# A helical minibinder against a UbiD family decarboxylase

We began with a helical minibinder of 70 residues, its third and fourth helices lying against a loop-rich surface of a UbiD family decarboxylase. Every structure and outcome here was computed, not measured at the bench.

The target, possibly one domain of the protein: MTAPDGYQPIPYDAKGLRGLPARIVGELPLEYDLPEDIKDVVIADDEPNIYSELAVYIPGHPDRQSAVSYDALEVQGWHQPG

The starting binder: MRLRERFREPFAEEGFSDEELREMIRLVRAALNGTATGEDHRAMARLYRRMKKRARRLFQELVAAVAAAQ

This is the structural model for those sequences.
């Protein structure tokens, strides 16, 4: 079962996230390297790191990335594989 | 030396209590063993969001130390 085309929360073990648009809806880490007022991001990698973060970048700027806790993001257009 | 003894004072300097250090060790073990729950992942995220650069380097050392002890 897949969510509608809107934004939805990301479960920790989600697959197929890379390249999807997302929005920051939760708390940012103290060590955040992107402008904090820009909430529309793109997910850069498919899996959270051991610290439960997903890498993100601002659309059009994939060479400058930071990381955000997976539970602080909602993803658009994601369908759970399988 | 026990992990808590090694890391207690450095993490206290970064604002993390001995109880929070115990929780860090538990969460790292759960993550490395593949037994972390959704609540564990959220707890990890909450702790990591509070870490400045030095705390992050200490946490990397802690993760390595836990992995070596297994």
């Amino acid at each position: 079962m897949t969510a509608p085309d809107g934004y939805q929360p990301i479960p920790y073990d989600a697959k197929g996230l890379r390249g999807l648009p997302a929005r920051i809806v939760g708390e940012l880490p103290l060590e955040y390297d992107l402008p904090e007022d820009i909430k529309d991001v793109v997910i850069a990698d498919d899996e959270p790191n051991i610290y439960s973060e997903l890498a993100v970048y601002i659309p059009g700027h994939p060479d400058r990335q930071s990381a955000v806790s997976y539970d602080a993001l909602e993803v658009q257009g994601w369908h759970q594989p399988g | 030396m026990r992990l808590r003894e090694r890391f207690r004072e450095p993490f206290a300097e970064e604002g993390f209590s001995d109880e929070e250090l115990r929780e860090m060790i538990r969460l790292v073990r759960a993550a490395l063993n593949g037994t972390a729950t959704g609540e564990d992942h959220r707890a990890m995220a909450r702790l990591y969001r509070r870490m400045k650069k030095r705390a992050r380097r200490l946490f990397q050392e802690l993760v390595a130390a836990v992995a070596a002890a297994q």

The binder's A31 and L32 rested on target I50, while its M44, Y48 and F59 gathered around target Y51. Binder H41 lay against target Y12 and Y70. The binder's R49 formed salt bridges with target E27 and D71, and its R56 with target E53. Each candidate was made by changing the best design so far.

## V63->F

The binder was altered by V63->F, and its predicted grip loosened sharply. In helix 4, valine had only grazed target I50 and Y51. Phenylalanine settled against I50, but binder A31 and L32 lost their hold on that residue, suggesting that the ring crowded them out.

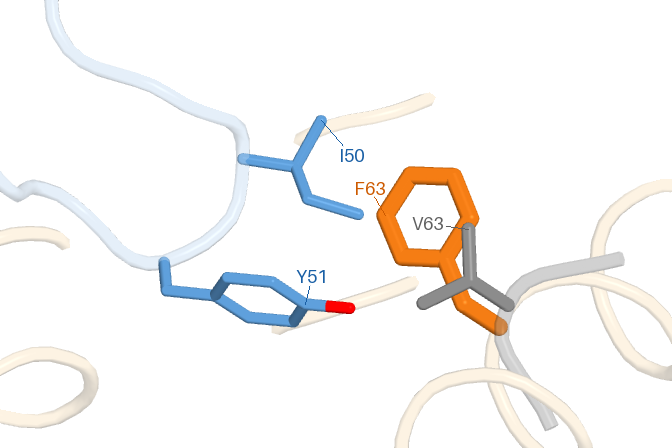
V63->F, with the old side chain in gray, the new one in orange, and target I50 and Y51 in blue. In every panel, a dashed line is a polar contact in that particular model; only those that persist from model to model count as bonds in the text.

## F59->M

The effect of F59->M was favorable for predicted binding, and the change was carried forward. This helix 4 position leaned on target Y51 before and after, but now binder V63 did too. Flexible methionine may have let the helix settle closer than a rigid ring allowed.

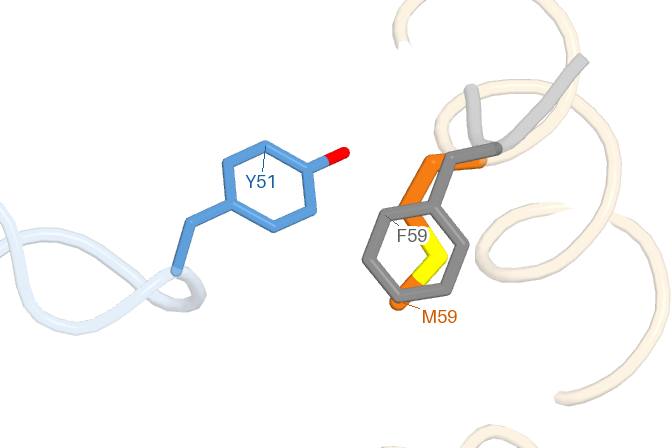
F59->M beside target Y51.

## Y48->R

The Y48->R candidate was predicted to lose much of its affinity. In helix 3, tyrosine had lain against target Y51 and E53. Arginine kept both, reached target P29 and formed a salt bridge with E53. Yet binder A31 and L32 came off target I50, so the new pairing may have shifted the binder.

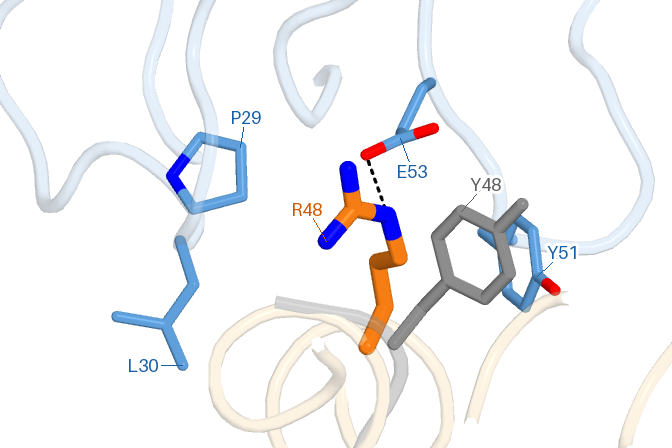
Y48->R among target P29, L30, Y51 and E53.

## Y48->K

With Y48->K, the modelled grip became far weaker. Where tyrosine had met target Y51 and E53, lysine's contacts were unknown, because the candidate could not be placed reliably. A long, positive side chain seemed unwelcome here despite the nearby acid.

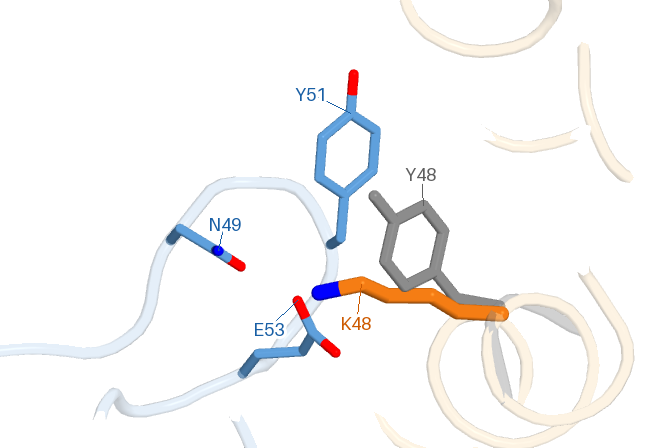
Y48->K laid onto the earlier design's pose, with target N49, Y51 and E53.

## Y48->T

Y48->T was about neutral for predicted binding, and tyrosine stayed. Threonine left target E53 but still touched target Y51 and hydrogen-bonded to its backbone. Binder R56 also engaged Y51. These gains perhaps offset the loss of A31 and L32 packing on target I50, and of H41's bond to target S52.

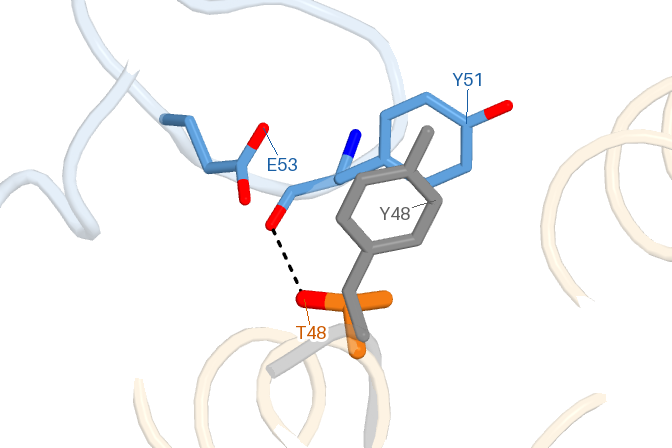
Y48->T beside target Y51 and E53.

## M44->S

The M44->S candidate was expected to bind far more weakly. Methionine had reached from helix 3 to target Y51, whereas serine merely brushed target S52. The small polar group probably could not replace a nonpolar chain against that ring.

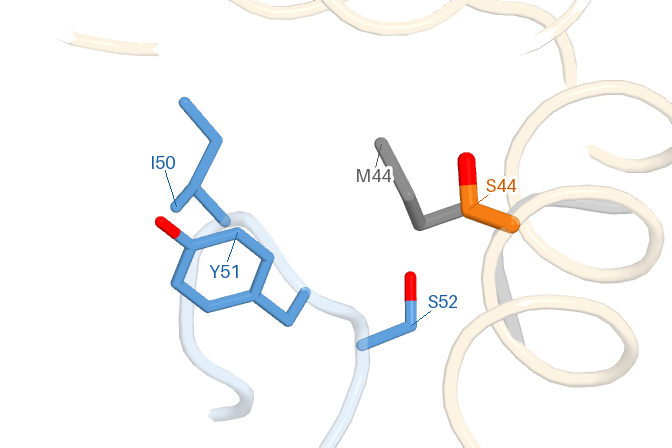
M44->S with target I50, Y51 and S52.

## A45->T

Changing the binder by A45->T greatly loosened its predicted hold. Alanine, in helix 3, had sat just within reach of target Y51, S52, S69 and D71. Threonine pressed on S69, and the contacts of binder H41 and R49 rearranged. The space was probably too tight for a branched side chain.

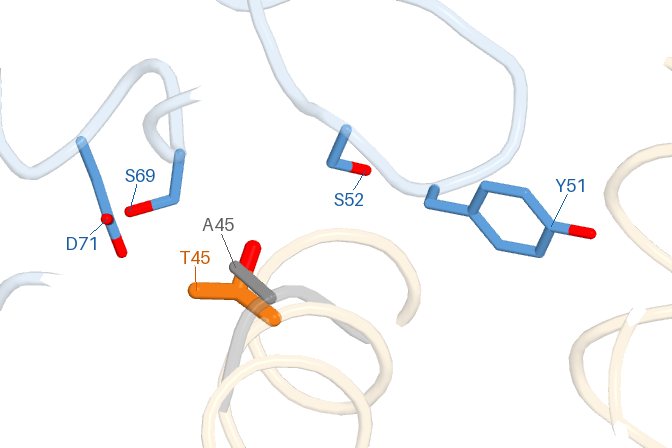
A45->T among target Y51, S52, S69 and D71.

## R49->I

R49->I was unfavorable for computed binding. Isoleucine kept this helix 3 position against target E27 and P29, retained the backbone bond with target L30 and added contact with L28. The salt bridges to target E27 and D71 and the hydrogen bond to S69 disappeared, and the branched replacement apparently fitted too poorly to compensate.

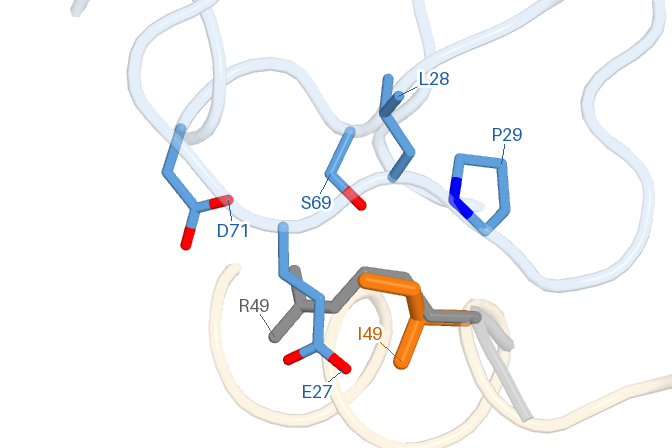
R49->I with target E27, L28, P29, S69 and D71.

## R56->Y

The R56->Y candidate suffered a large loss of predicted affinity. Arginine, in helix 4, had rested on target E31 and paired with target E53. No trustworthy arrangement emerged for the tyrosine version, so the loss of that charge pairing was only a plausible cause.

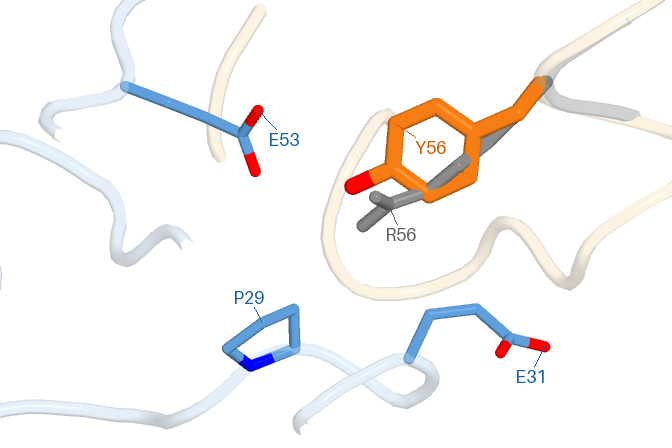
R56->Y laid onto the earlier design's pose, with target P29, E31 and E53.

## R56->V

After R56->V, the modelled grip was much looser. Valine scarcely reached target E31 and could form no salt bridge with target E53. Both replacements suggested that this acidic patch called for a long, positive side chain.

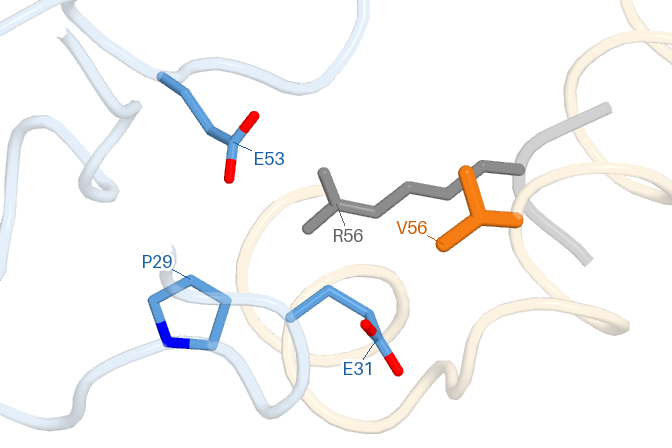
R56->V near target P29, E31 and E53.

## R49->L

The effect of R49->L was strongly unfavorable for predicted binding. Like isoleucine, leucine lay along target E27, L28 and P29 and kept the backbone bond, while giving up arginine's polar side-chain links. The contacts did not explain why it fared worse than isoleucine.

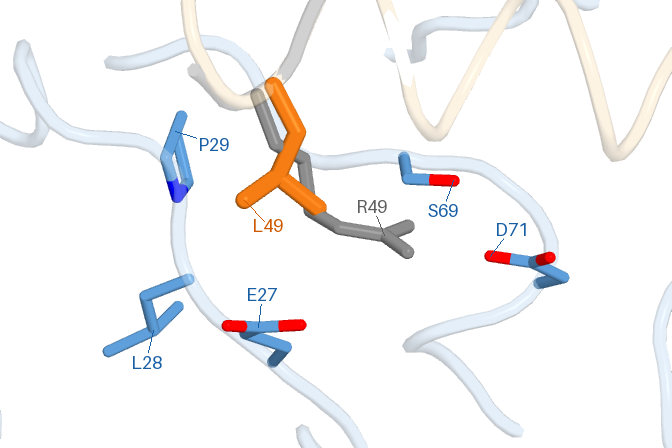
R49->L with target E27, L28, P29, S69 and D71.

## R49->E

The R49->E candidate was computed to have far less affinity. Its position on the target was uncertain, leaving no new contacts to read. Arginine had paired with target E27 and D71, and those acids would probably repel a glutamate.

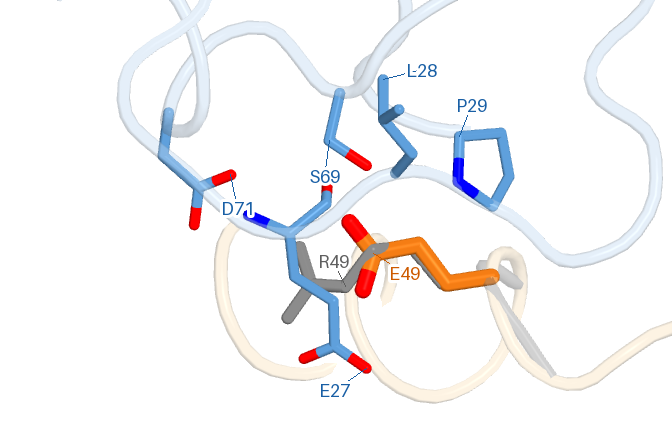
R49->E laid onto the earlier design's pose, with target E27, L28, P29, S69 and D71.

## A45->N

When the binder took A45->N, its predicted hold weakened greatly. Where alanine had made only glancing contact, asparagine pressed against target S69 and hydrogen-bonded to it. Meanwhile binder R49 lost its links to target S69 and D71, as though the larger neighbor had displaced it.

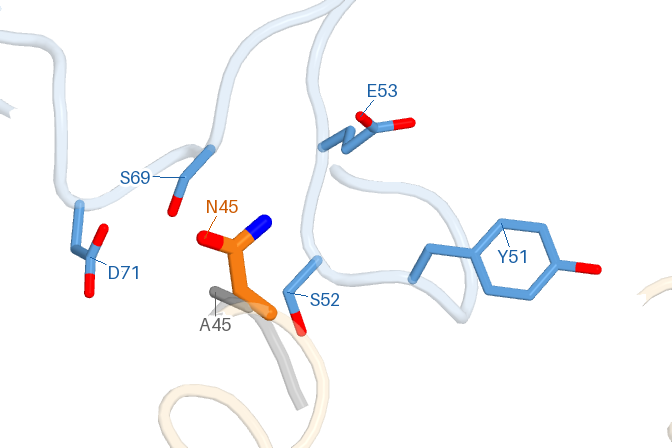
A45->N among target Y51, S52, E53, S69 and D71.

## V63->W

V63->W was highly unfavorable for modelled binding. Valine had by now nestled against target I50 and Y51, but tryptophan found no lasting contact. Although binder Q60 gained a hydrogen bond to target Y51, binder A31 and L32 left I50, and H41 lost its bond to target S52. As with phenylalanine, bulk was the likely trouble.

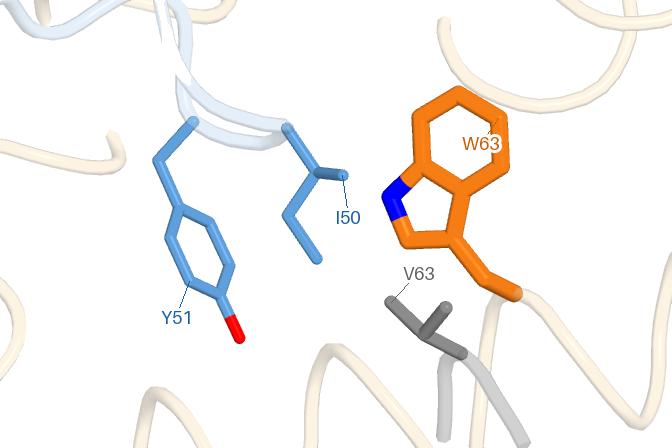
V63->W with target I50 and Y51.

## R49->M

The R49->M candidate roughly kept the predicted affinity of the best design so far, and arginine stayed. Methionine preserved the contacts with target E27 and P29 and the backbone bond with L30, without any salt bridge. Binder H41 also gained a hydrogen bond to target S52. Charge was thus apparently dispensable if the replacement was long, unbranched and not acidic.

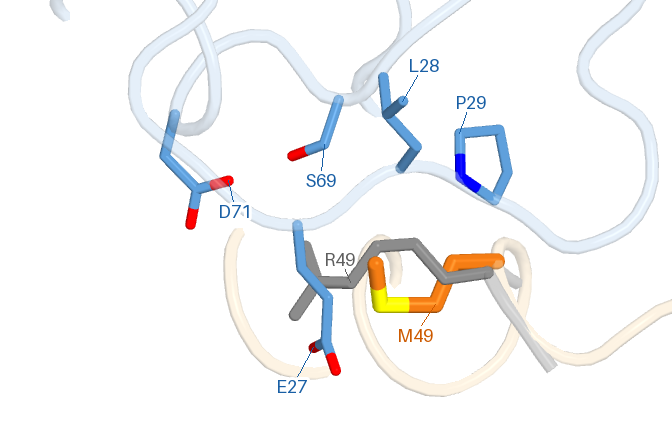
R49->M with target E27, L28, P29, S69 and D71.

## H41->R

The binder was altered by H41->R, which tightened its predicted grip and was carried forward. In helix 3, arginine retained histidine's contacts with target Y12 and Y70 and the backbone hydrogen bond to target S52. It added hydrogen bonds to the backbone of target P48 and N49. Its longer reach probably brought those carbonyls into range without sacrificing packing.

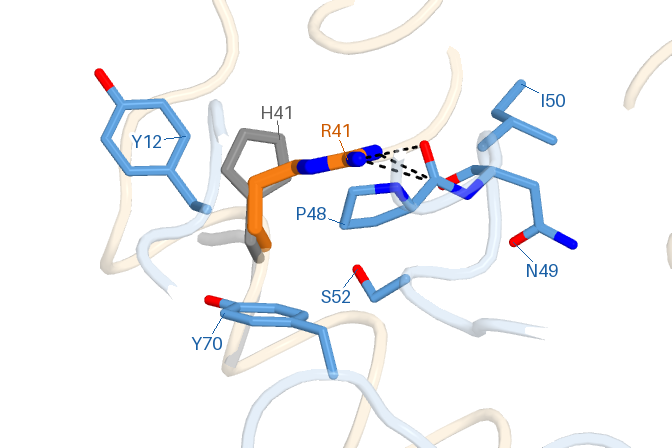
H41->R among target Y12, P48, N49, I50, S52 and Y70.

## A45->S

A45->S had an unfavorable effect on predicted binding. Serine turned alanine's light touch into hydrogen bonds with target S69 and D71. However, binder R49 lost its bond to S69, and binder R41 its bond to target P48. Even a small hydroxyl seemed to disturb its neighbors.

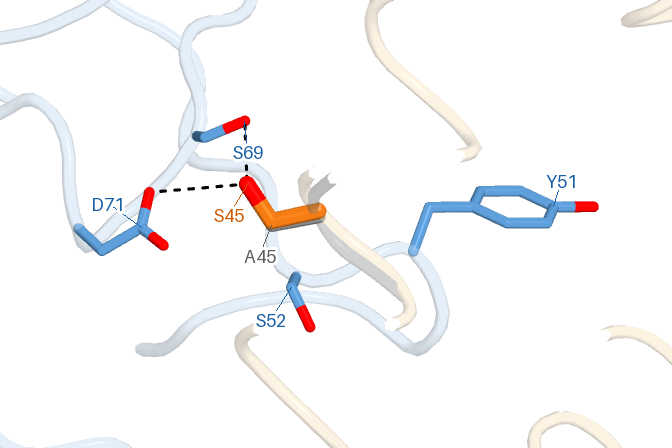
A45->S among target Y51, S52, S69 and D71.

## R42->A

The R42->A candidate was expected to bind about as well as the best design so far, and was not adopted. This helix 3 arginine had initially rested on target D71, but by now only skimmed it and target Y70. Alanine made a backbone hydrogen bond to Y70, while binder R41 lost its bond to target P48. The long side chain apparently contributed little.

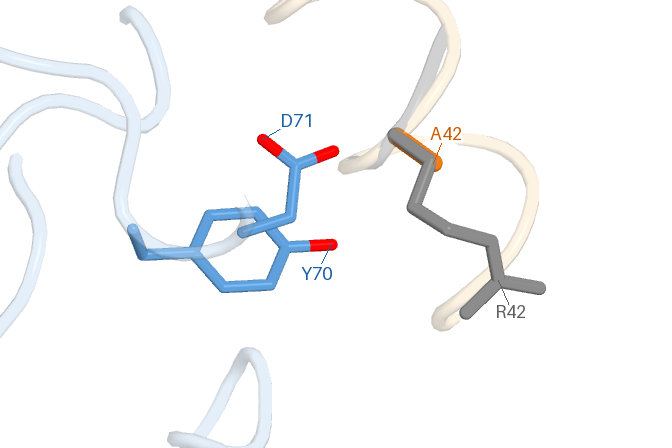
R42->A beside target Y70 and D71.

## K53->R

With K53->R, the modelled grip stayed much as it was, and lysine was retained. In helix 4, arginine kept the backbone hydrogen bond to target E31 but lost lysine's packing and salt bridge there, suggesting that these mattered little.

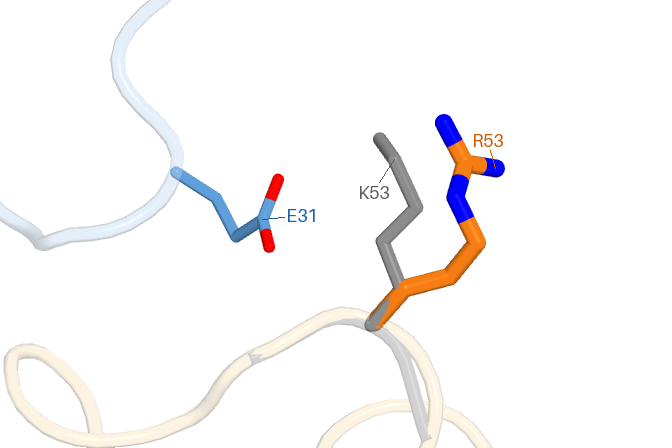
K53->R beside target E31.

## The resulting design and the target's preferences

The best design overall combined F59->M and H41->R. It was predicted to bind far better than the starting design, with a confidently modelled interface.

Its sequence: MRLRERFREPFAEEGFSDEELREMIRLVRAALNGTATGEDRRAMARLYRRMKKRARRLMQELVAAVAAAQ

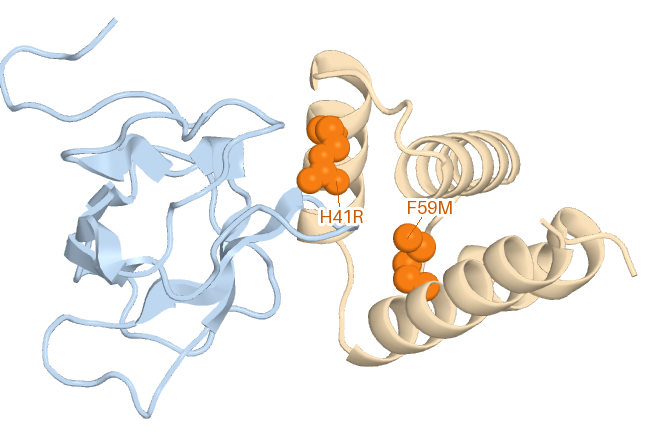
The whole final complex, with the target in pale blue, the binder in pale orange, and the side chains from F59->M and H41->R as orange spheres.

So what did this target want? Around target I50 and Y51, the predictions favored snug nonpolar packing from binder A31, L32, M44, M59 and V63. Binder position 48 accepted tyrosine or threonine, both of which touched Y51.

Elsewhere they favored reach: arginine at binder position 41 to meet the backbone of target P48 and N49, arginine at 56 to pair with target E53, and arginine or methionine at 49 to lie along target E27 and P29. Binder positions 42 and 53 each tolerated the one change tried.

In the binder, the predictions argued against large rings at 63, positive charge at 48, serine at 44, branched or acidic residues at 49, and tyrosine or valine at 56. Position 45 did best as alanine, since even replacements that made new hydrogen bonds did so at their neighbors' expense.